Designing a minibinder against phosphoribosyltransferase

Target phosphoribosyltransferase: MKIRNYSWNDFDAAVMASQRPEGKSLYGLPRGGLIFAVALSHKYNLPLIDYPDSHTILIDDIADKGKNIYKARQQFGLLTAVVLVKRHSCRASNILFIEEVKTEDWIVFPWENKEKAQEDYRQYISRK

Starting binder: MSKEKKKELKELDKTFKQLEKVIERRFKRNPSYSPKDQKEMREFIKNLREALAEEIKEGERVDGFMSALKSFVKKASDSDSDN

Backbone model:
Amino acid sequence: MKIRNYSWNDFDAAVMASQRPEGKSLYGLPRGGLIFAVALSHKYNLPLIDYPDSHTILIDDIADKGKNIYKARQQFGLLTAVVLVKRHSCRASNILFIEEVKTEDWIVFPWENKEKAQEDYRQYISRK
Amino acid sequence: MSKEKKKELKELDKTFKQLEKVIERRFKRNPSYSPKDQKEMREFIKNLREALAEEIKEGERVDGFMSALKSFVKKASDSDSDN
Repeated sequence: MKIRNYSWNDFDAAVMASQRPEGKSLYGLPRGGLIFAVALSHKYNLPLIDYPDSHTILIDDIADKGKNIYKARQQFGLLTAVVLVKRHSCRASNILFIEEVKTEDWIVFPWENKEKAQEDYRQYISRK
Repeated sequence: MSKEKKKELKELDKTFKQLEKVIERRFKRNPSYSPKDQKEMREFIKNLREALAEEIKEGERVDGFMSALKSFVKKASDSDSDN
């Protein structure tokens, strides 16, 4: 397992590669999903909303085990999700992604606090 | 630090001050946001600003995202003005 720094350039490329979400509105899963949702809202002129409905697309940064998507679907219904990164091991249905990864690399997004992310990574590998 | 970087940092500060106002109005209009949710969102916004500022200082480009954020802040401010 390695640390992978997901840069702002990687993010820009992901937005460039994206397809228009098939829905009427976007809901960014707090908190990292909001960044991708803002970018998609801008690119495709789709409204960002505070409370999803049946026409809303969920936006997140990573689907590792799908925990945050699962929680959102329990509250708002079986909505399609779009993420930057989906792990191949994620079994959740109906998740569209820019990138699917087979590795368990520790991904650090550019909006994360770098000092905290480094400490979290060190703590994680020290427990292995 | 160059004049270009100083100008970008001032624009970042201006945008985030507007974003903070948008977010605080939403907390006041909708009391269902728990104090914990509010605290976590404020901390996230602070960390996001710091992350973007560091990229600007290092000479990295954040123009794409900044354009999207400015657009979001403007739209959110316009829709809130009806209240």

All structures and binding outcomes here are computed predictions, not measurements.

1. The baseline, meaning the best design so far, is initially the starting binder. Its loop residue Glu60 grazes target Asn9, and Leu69 in helix 3 grazes target Val38. Is the target predicted to be bound less tightly after changing glutamate 60 to isoleucine and leucine 69 to alanine? Result: Yes, less tightly, so the baseline stands. The variant cannot be placed reliably on the target, leaving no contacts to explain the loss.

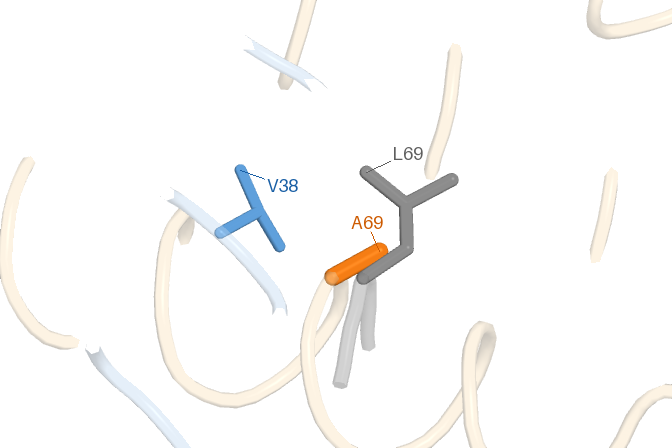
Leucine 69 to alanine beside target Val38, with the old side chain gray, the new one orange and the target blue. Here and below, any dashes link polar atoms that lie close in one sampled model; the discussion ignores those that don't recur across predictions.

2. Binder Arg26 in helix 1 forms a salt bridge with target Asp50, while Phe44 in helix 2 rests against target Arg31, Gly32, Ile35 and Trp111. Good or bad for predicted binding: arginine 26 to histidine with phenylalanine 44 to valine? Result: Very bad, and neither is kept. No dependable bound structure emerges. Valine may be too short to cover the ring's patch, though the two effects cannot be separated.

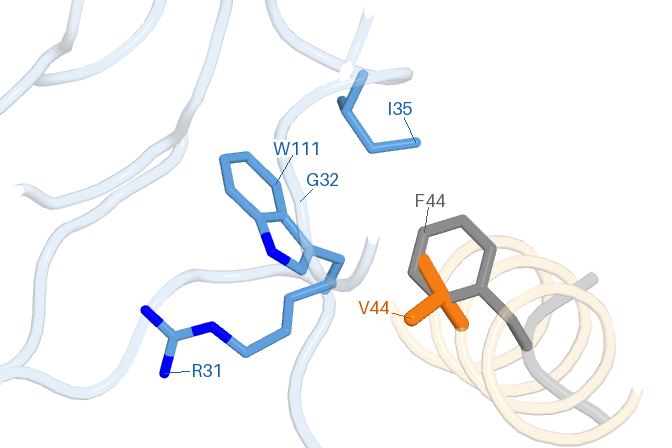
Phenylalanine 44 to valine, with target Arg31, Gly32, Ile35 and Trp111.

3. Binder Phe44 covers that same patch, and Val62, in a loop, leans on target Trp8. Is the variant changing phenylalanine 44 to histidine and valine 62 to phenylalanine a stronger or weaker predicted binder than the baseline? Result: Weaker, and it is dropped. Its position on the target is uncertain. Polar histidine may suit the largely nonpolar patch poorly, or Phe62 may crowd its surroundings.

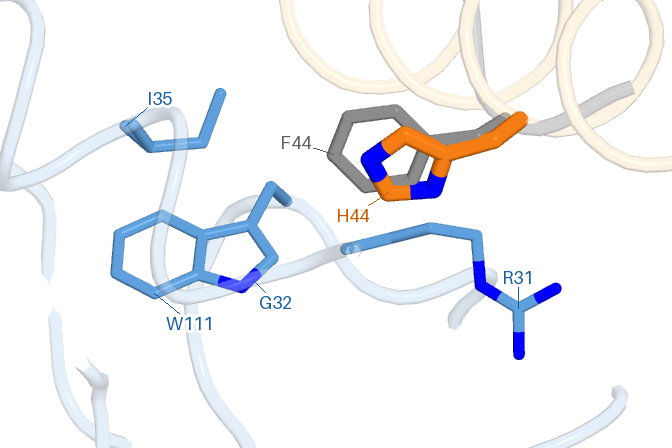
Phenylalanine 44 to histidine, overlaid on the earlier pose, with target Arg31, Gly32, Ile35 and Trp111.

4. In binder helix 3, Ser71 brushes target His42, and Phe72 lies against target Val38 and Leu48. Is looser binding expected after changing serine 71 to glutamate and phenylalanine 72 to tyrosine? Result: No, much tighter binding, and this variant becomes the baseline. Glu71 hydrogen-bonds to His42, while Tyr72 preserves the ring's packing. Elsewhere, binder Arg26 packs against target Asp50, Arg29 forms a salt bridge with it, and Asn30 hydrogen-bonds to target Tyr27. The gain may reflect better seating of the whole binder, and neither substitution can claim it alone.

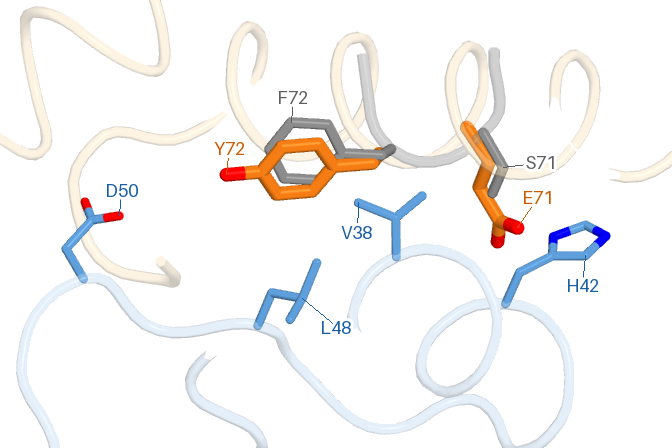
Serine 71 to glutamate and phenylalanine 72 to tyrosine, with target Val38, His42, Leu48 and Asp50.

5. Binder loop residue Asn30 hydrogen-bonds to the target's Tyr27 and Asp50 backbone, and touches its Tyr51. Good or bad for modelled binding: asparagine 30 to aspartate? Result: Bad, so asparagine stays. Asp30 makes no lasting contact, and nearby binder Pro31 and Tyr33 lose their packing on target Tyr51 and Pro30. Aspartate lacks the amide's hydrogen-bond donor and brings negative charge near Asp50, which probably dislodges the loop.

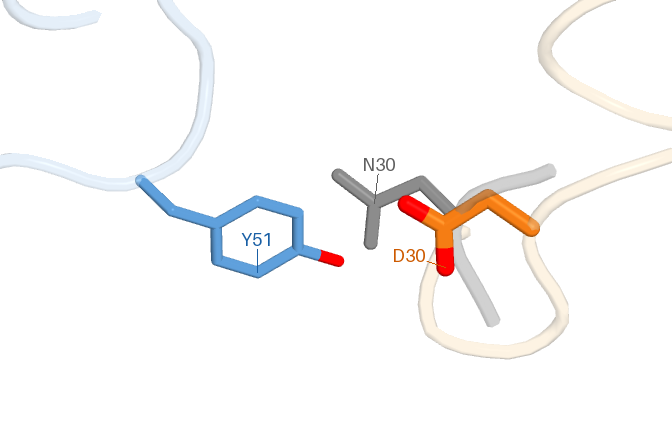
Asparagine 30 to aspartate near target Tyr51, with the old binder overlaid on the new pose.

6. Binder Arg29 in helix 1 pairs with target Asp50, and loop residue Pro31 sits against target Tyr51. Does changing arginine 29 to leucine and proline 31 to valine give a stronger or weaker predicted binder than the baseline? Result: Far weaker, and both are discarded. Neither new residue holds the target, and Asn30 between them loses its hydrogen bonds and packing. Leucine cannot form the salt bridge, which may have steadied this loop, although valine could also distort it.

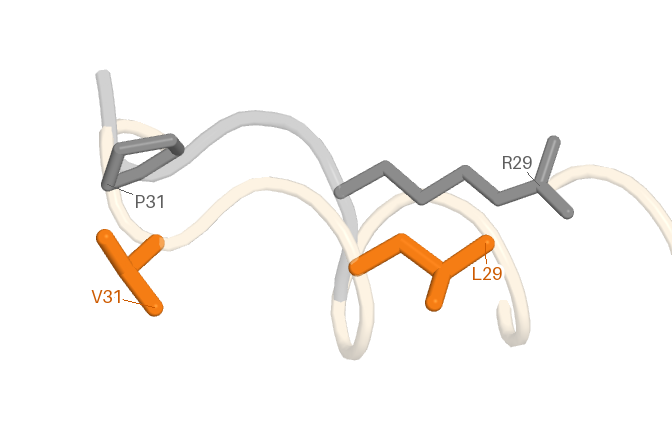
Arginine 29 to leucine and proline 31 to valine, with the old binder overlaid on the new pose and no target residue near enough to draw.

7. Leu52 and Glu55 in binder helix 2 both press against target Trp8. Is the target predicted to be held less tightly after changing leucine 52 to isoleucine and glutamate 55 to methionine? Result: Yes, far less tightly, so the baseline is unchanged. Met55 still packs against Trp8, but Ile52 hardly reaches it. Isoleucine branches closer to the backbone than leucine, so a poorer fit at 52 is a plausible cause, though not an isolated one.

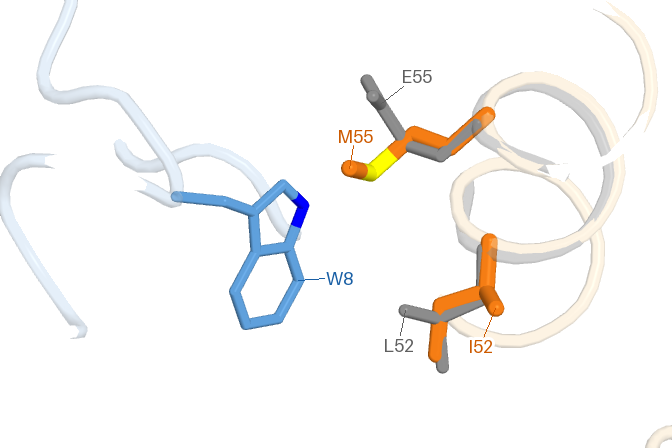
Leucine 52 to isoleucine and glutamate 55 to methionine, with target Trp8.

8. The ring of binder Phe44 spans target Arg31, Gly32, Ile35 and Trp111. Good or bad for computed binding: phenylalanine 44 to alanine? Result: Very bad, and phenylalanine is retained. Ala44 reaches only Arg31. This lone substitution shows that position 44 matters, probably because a methyl group leaves bare the surface that the ring buries.

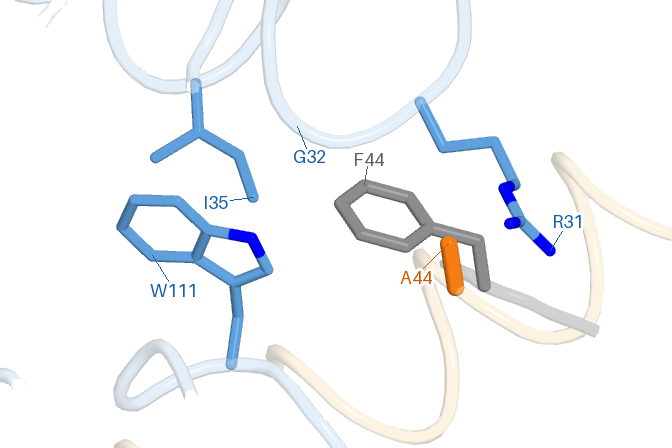
Phenylalanine 44 to alanine, with target Arg31, Gly32, Ile35 and Trp111.

9. Asn47 in binder helix 2 only skims target Asn113. Is the asparagine 47 to aspartate variant expected to be a stronger or weaker binder than the baseline? Result: Stronger, and it becomes the new baseline. Asp47 forms a salt bridge with target Lys116, the likely source of the gain. The exchange that hurts at position 30 here finds a positive partner.

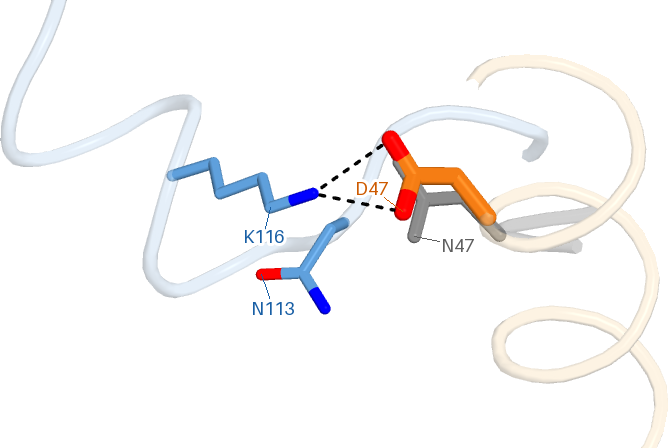
Asparagine 47 to aspartate, with target Asn113 and Lys116.

10. Binder Ala51 in helix 2 touches target Trp111, while Gly64 in helix 3 has no stable partner. Will modelled binding be less tight after changing alanine 51 to glycine and glycine 64 to asparagine? Result: No, tighter, and both join the baseline. Gly51 gives up its contact and binder Leu48 leaves target Ile35, but Asn64 packs against target Asp12 and hydrogen-bonds to it. That new polar contact plausibly outweighs the lost packing.

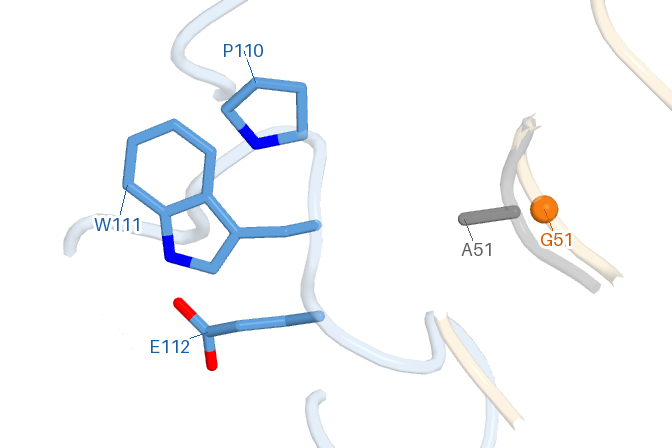
Alanine 51 to glycine, with target Pro110, Trp111 and Glu112.

11. Binder Glu55 lies along target Trp8. Good or bad for predicted binding: glutamate 55 to isoleucine? Result: Neither good nor bad, so glutamate stays. Ile55 only grazes Trp8, while binder Glu43 gains a salt bridge with target Lys116. Either the packing at 55 contributes little or the new bridge offsets its loss.

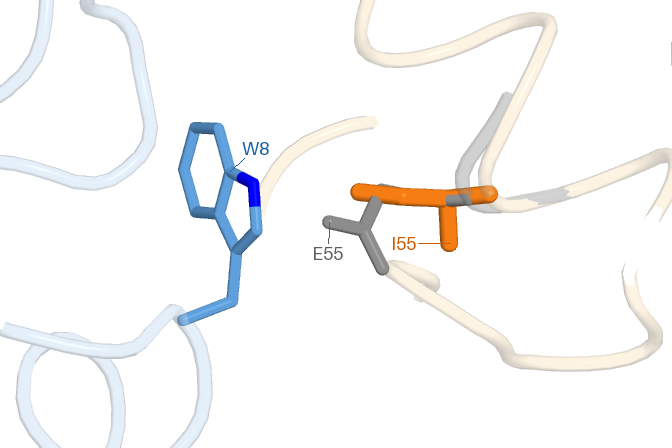
Glutamate 55 to isoleucine, with target Trp8.

12. Binder Leu52 contacts target Trp8, and Phe65 in helix 3 nestles among target Trp8, Ile35 and Val38. Is the variant changing leucine 52 to valine and phenylalanine 65 to tryptophan a stronger or weaker predicted binder than the baseline? Result: Weaker, and it is set aside. Trp65 keeps the old contacts, reaches target Phe11 and hydrogen-bonds to the Ile35 backbone, but Val52 scarcely meets Trp8. As in variant 7, losing leucine's fit may be the cost, though tryptophan's bulk could also contribute.

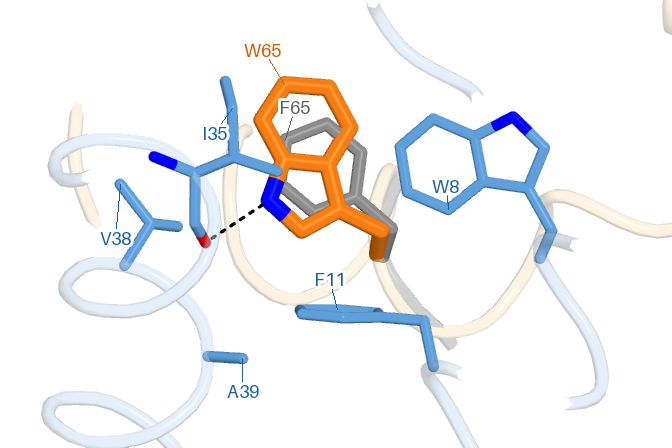
Phenylalanine 65 to tryptophan, with target Trp8, Phe11, Ile35, Val38 and Ala39.

13. Binder Arg26 pairs with target Asp50 and hydrogen-bonds to the target backbone at Gly28 and Ile49. Binder Glu71 hydrogen-bonds to target His42. Is a looser hold predicted after changing arginine 26 to asparagine and glutamate 71 to threonine? Result: No, about equally tight, and the baseline stays. Asn26 rests against Asp50 and Thr71 against His42, without the former polar bonds. Those bonds may bring little net benefit, perhaps because they compete with water.

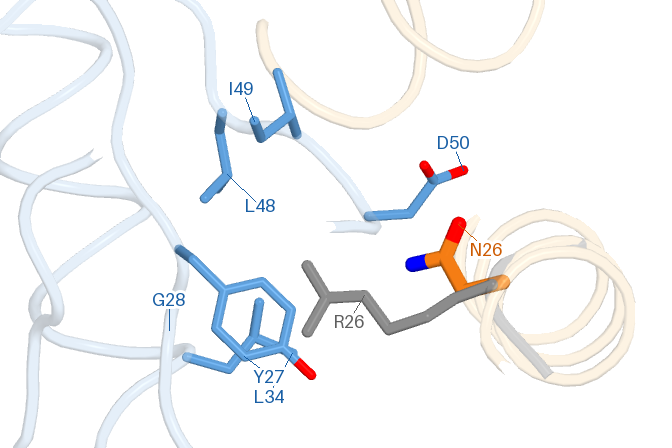
Arginine 26 to asparagine, with target residues including Gly28, Ile49 and Asp50.

14. Ile23 in binder helix 1 lightly touches target Leu34, and Glu71 has its hydrogen bond to target His42. Good or bad for computed binding: isoleucine 23 to phenylalanine with glutamate 71 to leucine? Result: Bad, and neither is adopted. Phe23 packs against Leu34 and Leu71 against His42, but binder Arg26, Arg29 and Asn30 lose their respective bonds to target Ile49, Asp50 and Tyr27. Since variant 13 tolerates losing glutamate 71, the likelier cause is the larger ring displacing helix 1 and its loop.

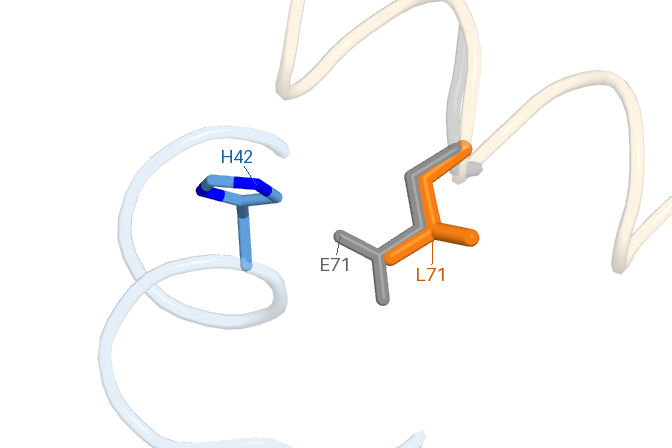
Glutamate 71 to leucine, with target His42.

15. Binder Pro31 rests on target Tyr51, and Glu55 on target Trp8. Does changing proline 31 to alanine and glutamate 55 to leucine give a stronger or weaker modelled binder than the baseline? Result: Neither, about on par, so the baseline holds. Ala31 has no steady partner and Leu55 merely brushes Trp8. Both old contacts appear dispensable, which points toward positions 29 and 52 in variants 6 and 7.

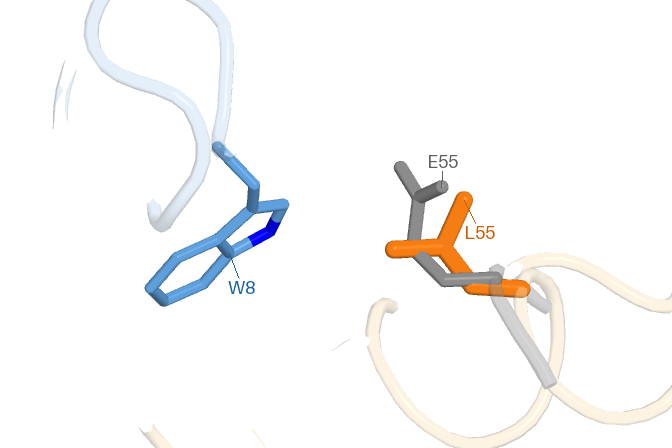
Glutamate 55 to leucine, with target Trp8.

16. Binder Phe44 still covers target Arg31, Gly32, Ile35 and Trp111. Is the target predicted to be bound less tightly after changing phenylalanine 44 to aspartate? Result: Yes, far less tightly, and the ring stays. Asp44 touches only Arg31, without a salt bridge, and binder Met41 loses contact with target Leu34. Despite the nearby positive charge, this patch seems to need broad nonpolar coverage.

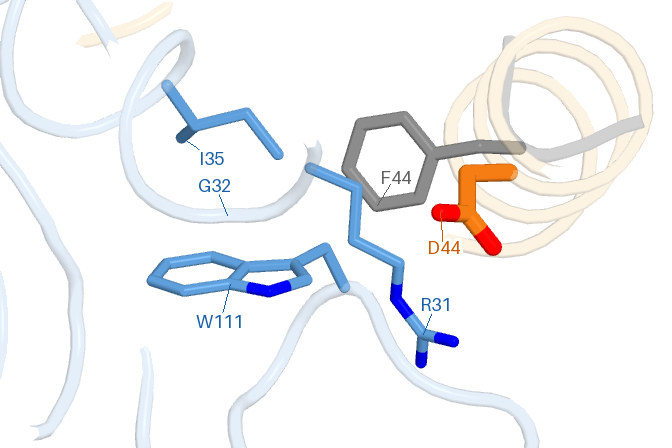
Phenylalanine 44 to aspartate, with target Arg31, Gly32, Ile35 and Trp111.

The best design is variant 10, predicted to bind far better than the start, with a confidently modelled interface. It carries asparagine 47 to aspartate, alanine 51 to glycine, glycine 64 to asparagine, serine 71 to glutamate and phenylalanine 72 to tyrosine.

Final binder: MSKEKKKELKELDKTFKQLEKVIERRFKRNPSYSPKDQKEMREFIKDLREGLAEEIKEGERVDNFMSALKEYVKKASDSDSDN

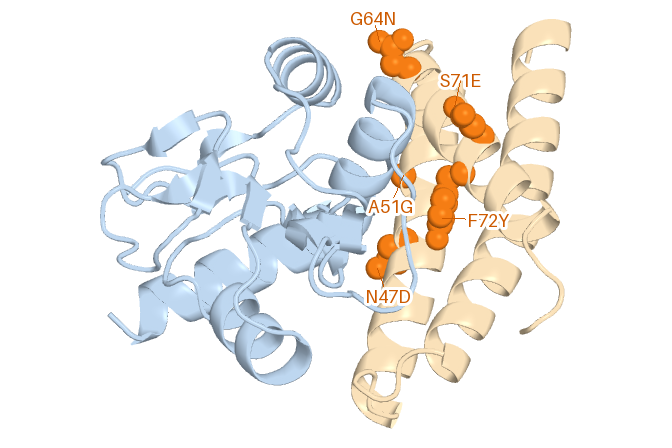
The final complex, with the target pale blue, the binder pale orange and side chains that differ from the start as orange spheres.

The predictions favor a nonpolar center, most clearly a phenylalanine at binder position 44 over target Arg31, Gly32, Ile35 and Trp111. Paired substitutions also support Leu52 against target Trp8, and the best design keeps aromatic rings at 65 and 72 around target Val38. Around this center, the predictions favor matched polar groups: an amide at 30 for target Tyr27 and the Asp50 backbone, an acid at 47 for target Lys116, and probably Arg29 for target Asp50 and Asn64 for target Asp12. Binder positions 26, 31, 55 and 71 tolerate some substitutions. The predictions disfavor small or polar residues at 44, negative charge at 30 and, less certainly, isoleucine or valine at 52 and extra bulk at 23.